User: Which surface of dUTP diphosphatase from Haloquadratum walsbyi does this 65-residue minibinder cover?

Target: MFRAGEFTATHVTPTDTEQVQPNGVDLRIGDILIQQAPGRIGTDHKDIGVRESLTTSKDVFTLDPGGYIVTYAERIAVPEGHVGFVYPRSSLLRNSCMLNTAVWDAGYEGRGEGLLQAHCSIELERGARIAQFVLAEAAHDSVYDGNYQRERIHDNE

Starting binder: GLSFDERMEAWYEESEQDQDDLIAELREQGASDKEIVERNAQFWKDSGIAELYAEDFDDDFFRNN

Here is the predicted structure of the unmutated complex.
Amino acid sequence: MFRAGEFTATHVTPTDTEQVQPNGVDLRIGDILIQQAPGRIGTDHKDIGVRESLTTSKDVFTLDPGGYIVTYAERIAVPEGHVGFVYPRSSLLRNSCMLNTAVWDAGYEGRGEGLLQAHCSIELERGARIAQFVLAEAAHDSVYDGNYQRERIHDNE
Amino acid sequence: GLSFDERMEAWYEESEQDQDDLIAELREQGASDKEIVERNAQFWKDSGIAELYAEDFDDDFFRNN
């Protein structure tokens, strides 16, 4: 069962009321990255190619057609008994963009990222709401114990 | 100056505990999800996070908090 937007918003920090939708919570662009070097995914290891931030003019990203990584501004948390997904808002789709994200496991907490594919040029403002985060009730055998836990939050240690 | 990620990391370093404590207190008091959302929105506004999106962000923003 997908949870109501108000429930989901209690697991997104920080938020304002305009981000809360009936069945999810809008996420804002934090940064947009371009991969500068090839990656490699092996059976026992993975190397993510170096990424660099796309430059802005007056906090506007200008994207030529291509693939980009978007980082979200908000920390999301997937509570136990749930799984998280992110879908594009219709304004991206209507502008010939796609947004894909991996499944977010129960127990994950962080400022995540997604794959943004631009099929036509587009301007995107930093802080624009381009995605919607949703939580669904789901069984799980374990909680997230991966390398991206607390990514892009801070180091309190 | 600071990248956006560095600005957000600094903001979380200053504010995350306060916001997590707010949410935990509200839940302990039996607040509804709607009430938590409204209080989170006020925290969002009061924290000044909207300034972190500005291209002319002042790195001294955190130094004086």

Model: It covers the target's stretch from E6 to D16, a patch around G30, A73 and R126, and an arginine-rich area including R75, R111 and R150, beside I153 and H154. The binder's first helix supplies most contacts, helped by the other two helices and a loop that reaches target K58 and D59. All structures and binding outcomes here come from computation, not measurement.

User: Weaker or stronger: the binder with R27->H?

Model: Weaker, in the prediction. R27, on the binder's first helix, hydrogen-bonds to target T10. The shorter histidine makes no lasting contact, probably for lack of reach, and binder W11 and Y12 both lose their packing against target P14.

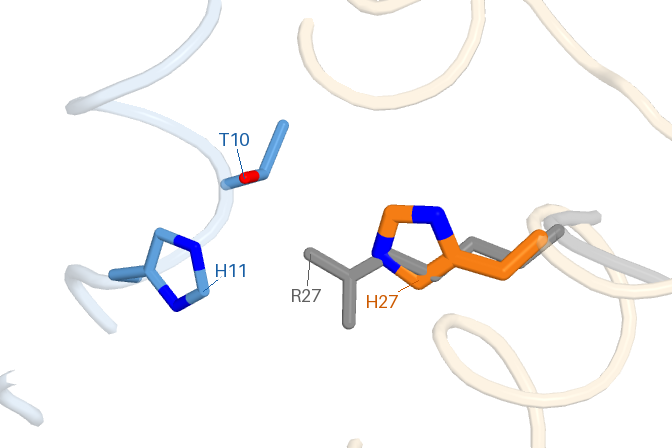
R27->H near target T10 and H11, with the old side chain gray, the new one orange and target residues blue. Here and below, any dashes link polar atoms that lie close in one sampled model; the text follows the consensus of the predictions, so the two can differ.

User: A54->N would impair recognition of the target. True?

Model: Not true; predicted recognition stays steady. Alanine and asparagine at this loop position both only graze target D59, so little seems to depend on either. The starting design remains the running best.

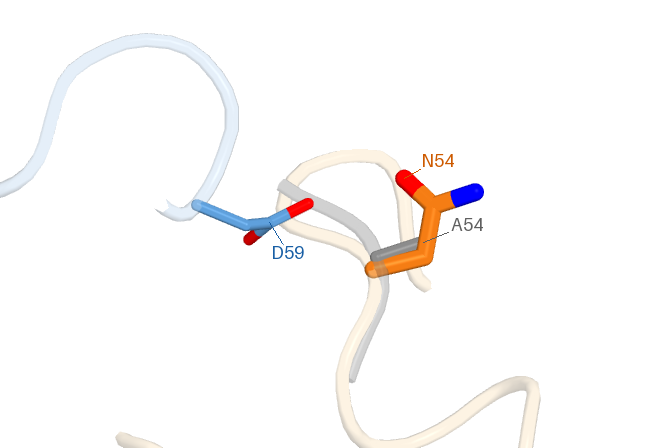
A54->N beside target D59.

User: Can I order D20->E without worrying about losing binding?

Model: No, binding is predicted to drop. D20, on the binder's first helix, forms a salt bridge with target R75. Glutamate keeps the charge but loses the bridge, and its extra length apparently carries that charge toward the target's negative E109.

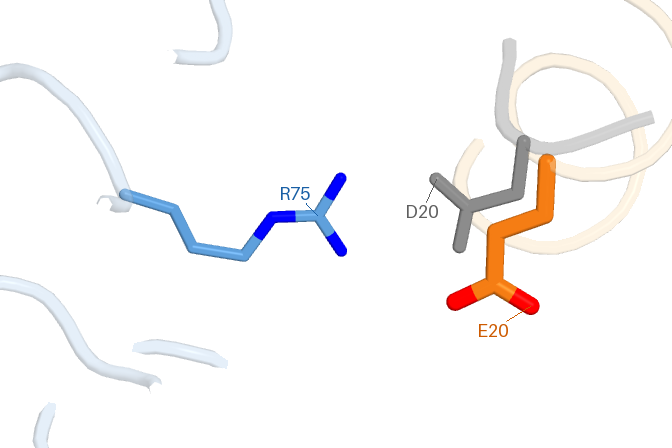
D20->E beside target R75.

User: If you tried K34->Y, what outcome would you anticipate?

Model: A decline in predicted binding. K34, on the binder's second helix, rests against target E6, which tyrosine hardly touches. A flexible, positive side chain plausibly suits that acidic neighbour better than a neutral ring.

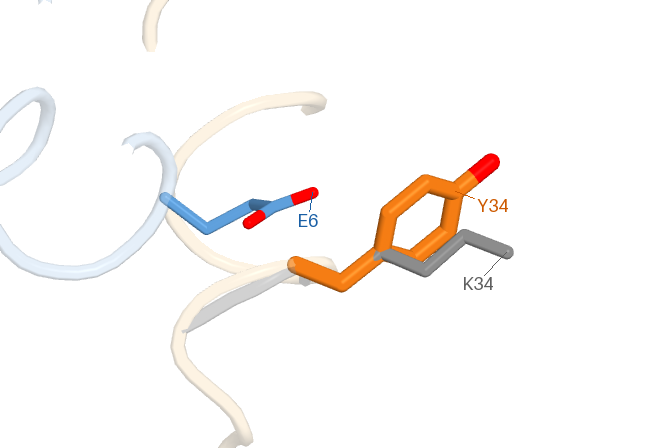
K34->Y beside target E6.

User: Is binding lower or higher after W11->I?

Model: Lower, as modelled. W11, on the binder's first helix, lies against target P14, and aromatic faces generally pair well with proline rings. Isoleucine has no stable contact there, and binder W44 also loses target T15 and D16. New contacts elsewhere evidently do not compensate.

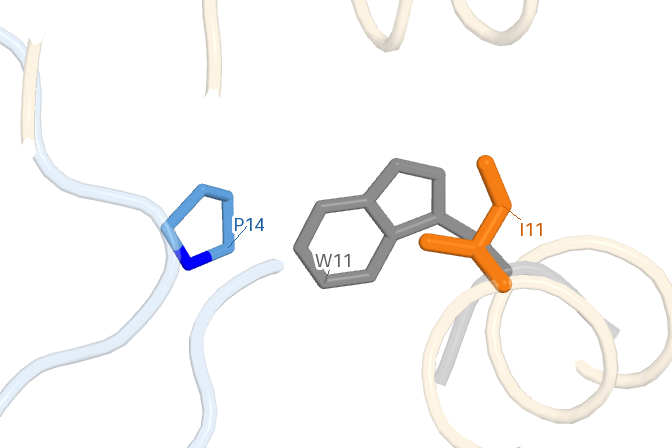
W11->I beside target P14.

User: Which better describes the E9->T mutant: a stronger binder than the running best, or a weaker one?

Model: Neither; it is predicted to bind equivalently. E9, on the binder's first helix, touches target I153 and H154. Threonine keeps only the H154 contact, at no apparent cost, and the mutation is not carried forward.

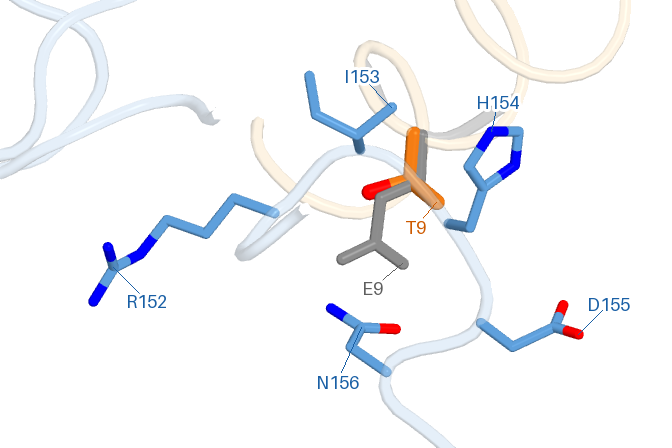
E9->T near the target stretch from R152 to N156.

User: Does W44->Y make the binder weaker or stronger?

Model: Stronger, by prediction, and this mutant becomes the running best. On the second helix, tyrosine covers target P14, T15 and D16 just as tryptophan does, while binder F4 gains contact with target D31. The smaller ring may fit more comfortably, but the contacts do not establish why.

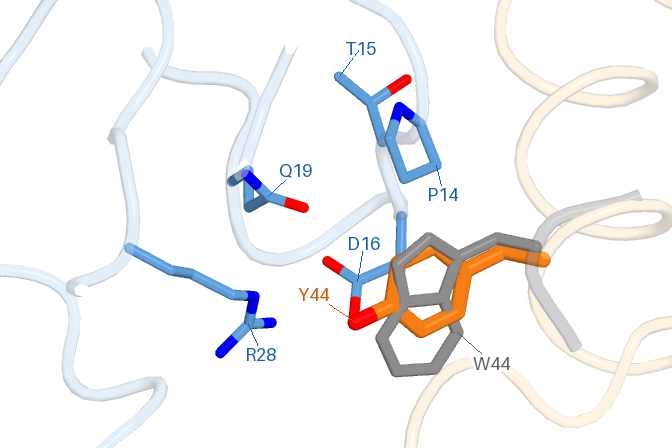
W44->Y with target P14, T15, D16, Q19 and R28.

User: E9->D would impair recognition. Is that true?

Model: True, recognition is predicted to suffer. In the running best, binder E9 leans on target I153. Aspartate instead touches target H154 and hydrogen-bonds to its backbone, while binder E16 loses its own hydrogen bond to H154. The new bond may come at the expense of a more useful one.

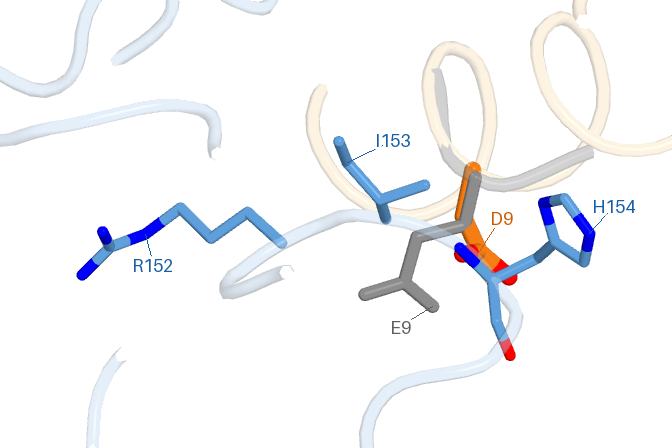
E9->D near target R152, I153 and H154.

User: Could I order F4->M and count on keeping binding?

Model: No, expected binding falls sharply. F4, early in the binder's first helix, nestles among target G30, D31, A73 and R126. The mutant cannot be placed reliably on the target, so its contacts are unknown. A rigid, flat ring may fill this site in a way flexible methionine cannot.

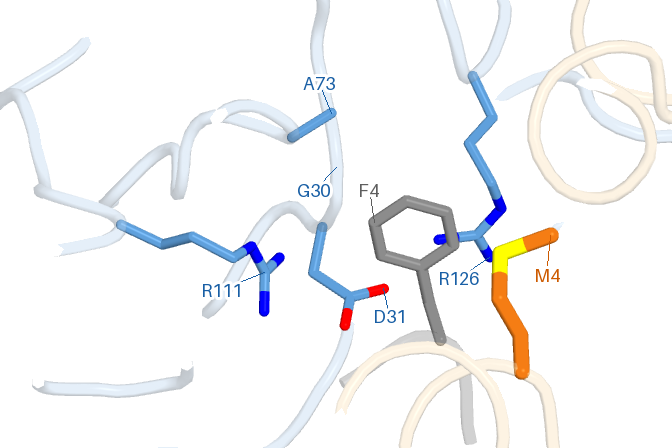
F4->M laid onto the earlier design's pose, with target G30, D31, A73, R111 and R126.

User: What would you anticipate from I49->V?

Model: An improvement in computed binding, so it joins W44->Y in the running best. Both side chains touch target P14 from the third helix, and binder F4 gives up its contact with target D31. Trimming a methyl group might ease crowding, though the contacts do not explain the gain.

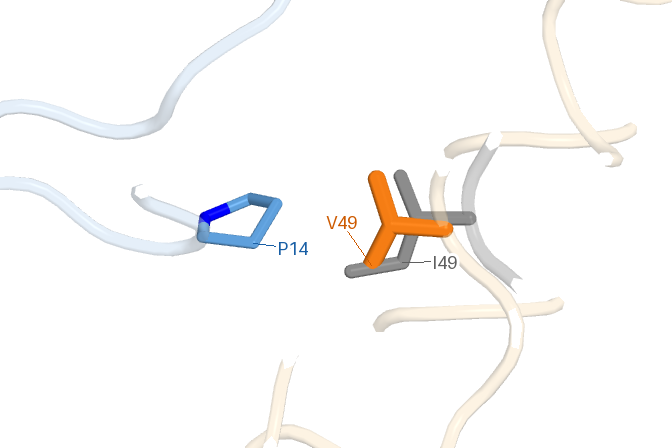
I49->V beside target P14.

User: After W11->F, is binding lower or higher?

Model: Much lower, in the prediction. Binder W11 now lies against both target T13 and P14, whereas phenylalanine only brushes P14. Binder Y53 also loses target R28. Being aromatic seems insufficient here without tryptophan's broader surface.

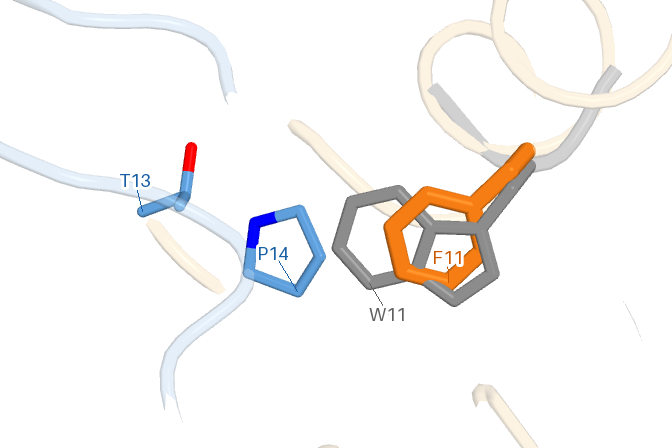
W11->F beside target T13 and P14.

User: Is the N40->R mutant better described as stronger or weaker than the running best?

Model: As far weaker, computationally. N40, on the binder's second helix, only skims target A9, T10 and T15. Arginine hydrogen-bonds to target T13 and the backbone of A9 and V12. However, binder Y12 loses target P14, binder Q19 loses target T13, and binder D20 loses its salt bridge to target R75. Accommodating the long side chain probably disturbs more than its bonds repay.

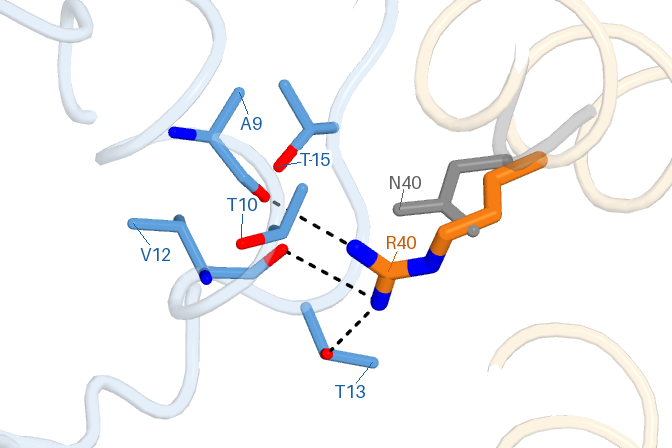
N40->R among target A9, T10, V12, T13 and T15.

User: Weaker or stronger with R27->N?

Model: Far weaker, as modelled. Binder R27 hydrogen-bonds to target T10 and H11 in the running best, and asparagine holds neither. Binder Y12 also loses packing on target T13 and P14, and the salt bridge from binder D20 disappears. As with histidine, arginine's reach appears to be missed.

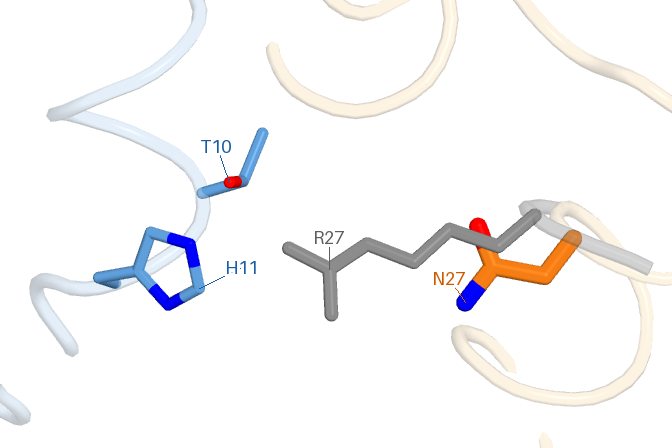
R27->N near target T10 and H11.

User: W11->R would impair recognition of the target. True?

Model: True, predicted recognition is severely impaired. No trustworthy bound arrangement emerges to compare with tryptophan's packing on target T13 and P14. Presumably a flexible, charged side chain is a poor substitute for that broad ring.

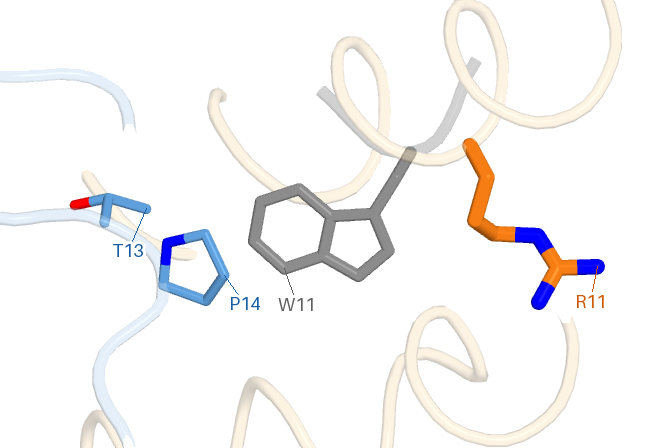
W11->R beside target T13 and P14.

User: Can I order S47->Q without risking binding?

Model: No, binding is expected to drop. Neither side chain at this second-helix position consistently touches the target, so the cause is unclear. It may be indirect, since binder Y44 trades target D16 for T13, and binder Y12 loses target P14.

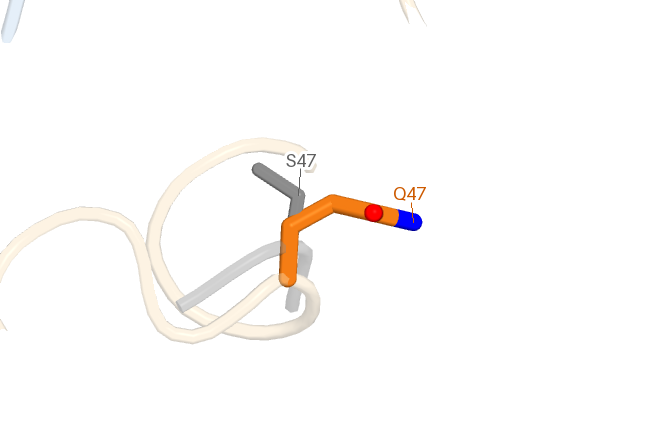
S47->Q, with no target residue close enough to be drawn.

User: What outcome would you expect with M8->L?

Model: A predicted decline. M8, on the binder's first helix, spans target P14 and R111. Leucine keeps R111 but exchanges P14 for target A73, suggesting that methionine's longer, unbranched chain bridges this gap better.

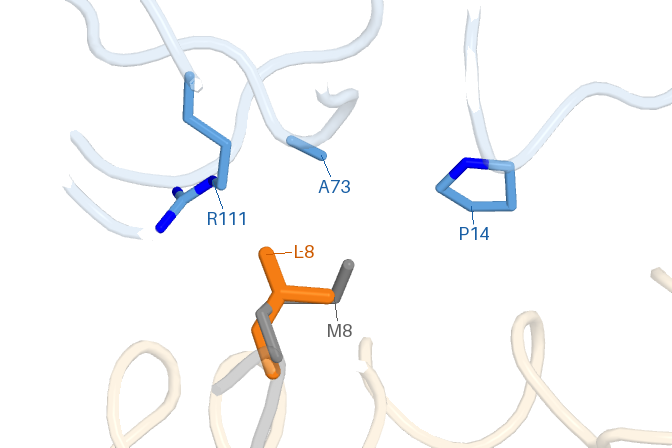
M8->L among target P14, A73 and R111.

User: Which design comes out best overall?

Model: The one carrying W44->Y and I49->V. It is predicted to bind far better than the start, and its interface is modelled with confidence.

Final binder: GLSFDERMEAWYEESEQDQDDLIAELREQGASDKEIVERNAQFYKDSGVAELYAEDFDDDFFRNN

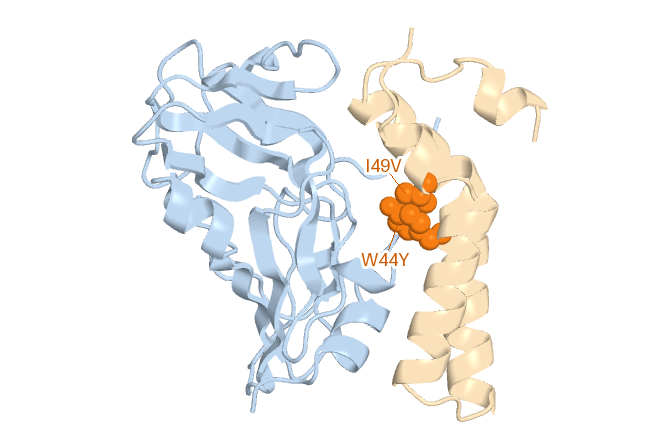
The final complex, with the target pale blue, the binder pale orange and the changed binder side chains Y44 and V49 as orange spheres.

User: What does this target want from a binder?

Model: The predictions favor aromatic and nonpolar side chains gathered around target P14, supplied by binder M8, W11, Y12, Y44 and V49. Size preferences are local: position 11 does best with tryptophan and position 8 with methionine, while 44 and 49 benefit from slightly smaller side chains of the same kind. Many mutants with weaker predicted binding lose the contact between binder Y12 and target P14, although no mutation tests Y12 itself.

Around that cluster, they favor phenylalanine at binder position 4 against target G30, A73 and R126, aspartate at 20 for target R75, arginine at 27 for target T10 and H11, and lysine at 34 beside target E6. Binder E16, pairing with target R75 and R150, and binder Y53, resting on target R126, also form part of the interface but are untested. In the starting design, position 54 tolerates asparagine and position 9 threonine.

The predictions argue against shortening binder R27, lengthening D20, replacing the rings of F4 or W11, or putting aspartate at 9. They also disfavor arginine at 40 and glutamine at 47, where a larger side chain comes with lost contacts elsewhere, even when it adds hydrogen bonds of its own.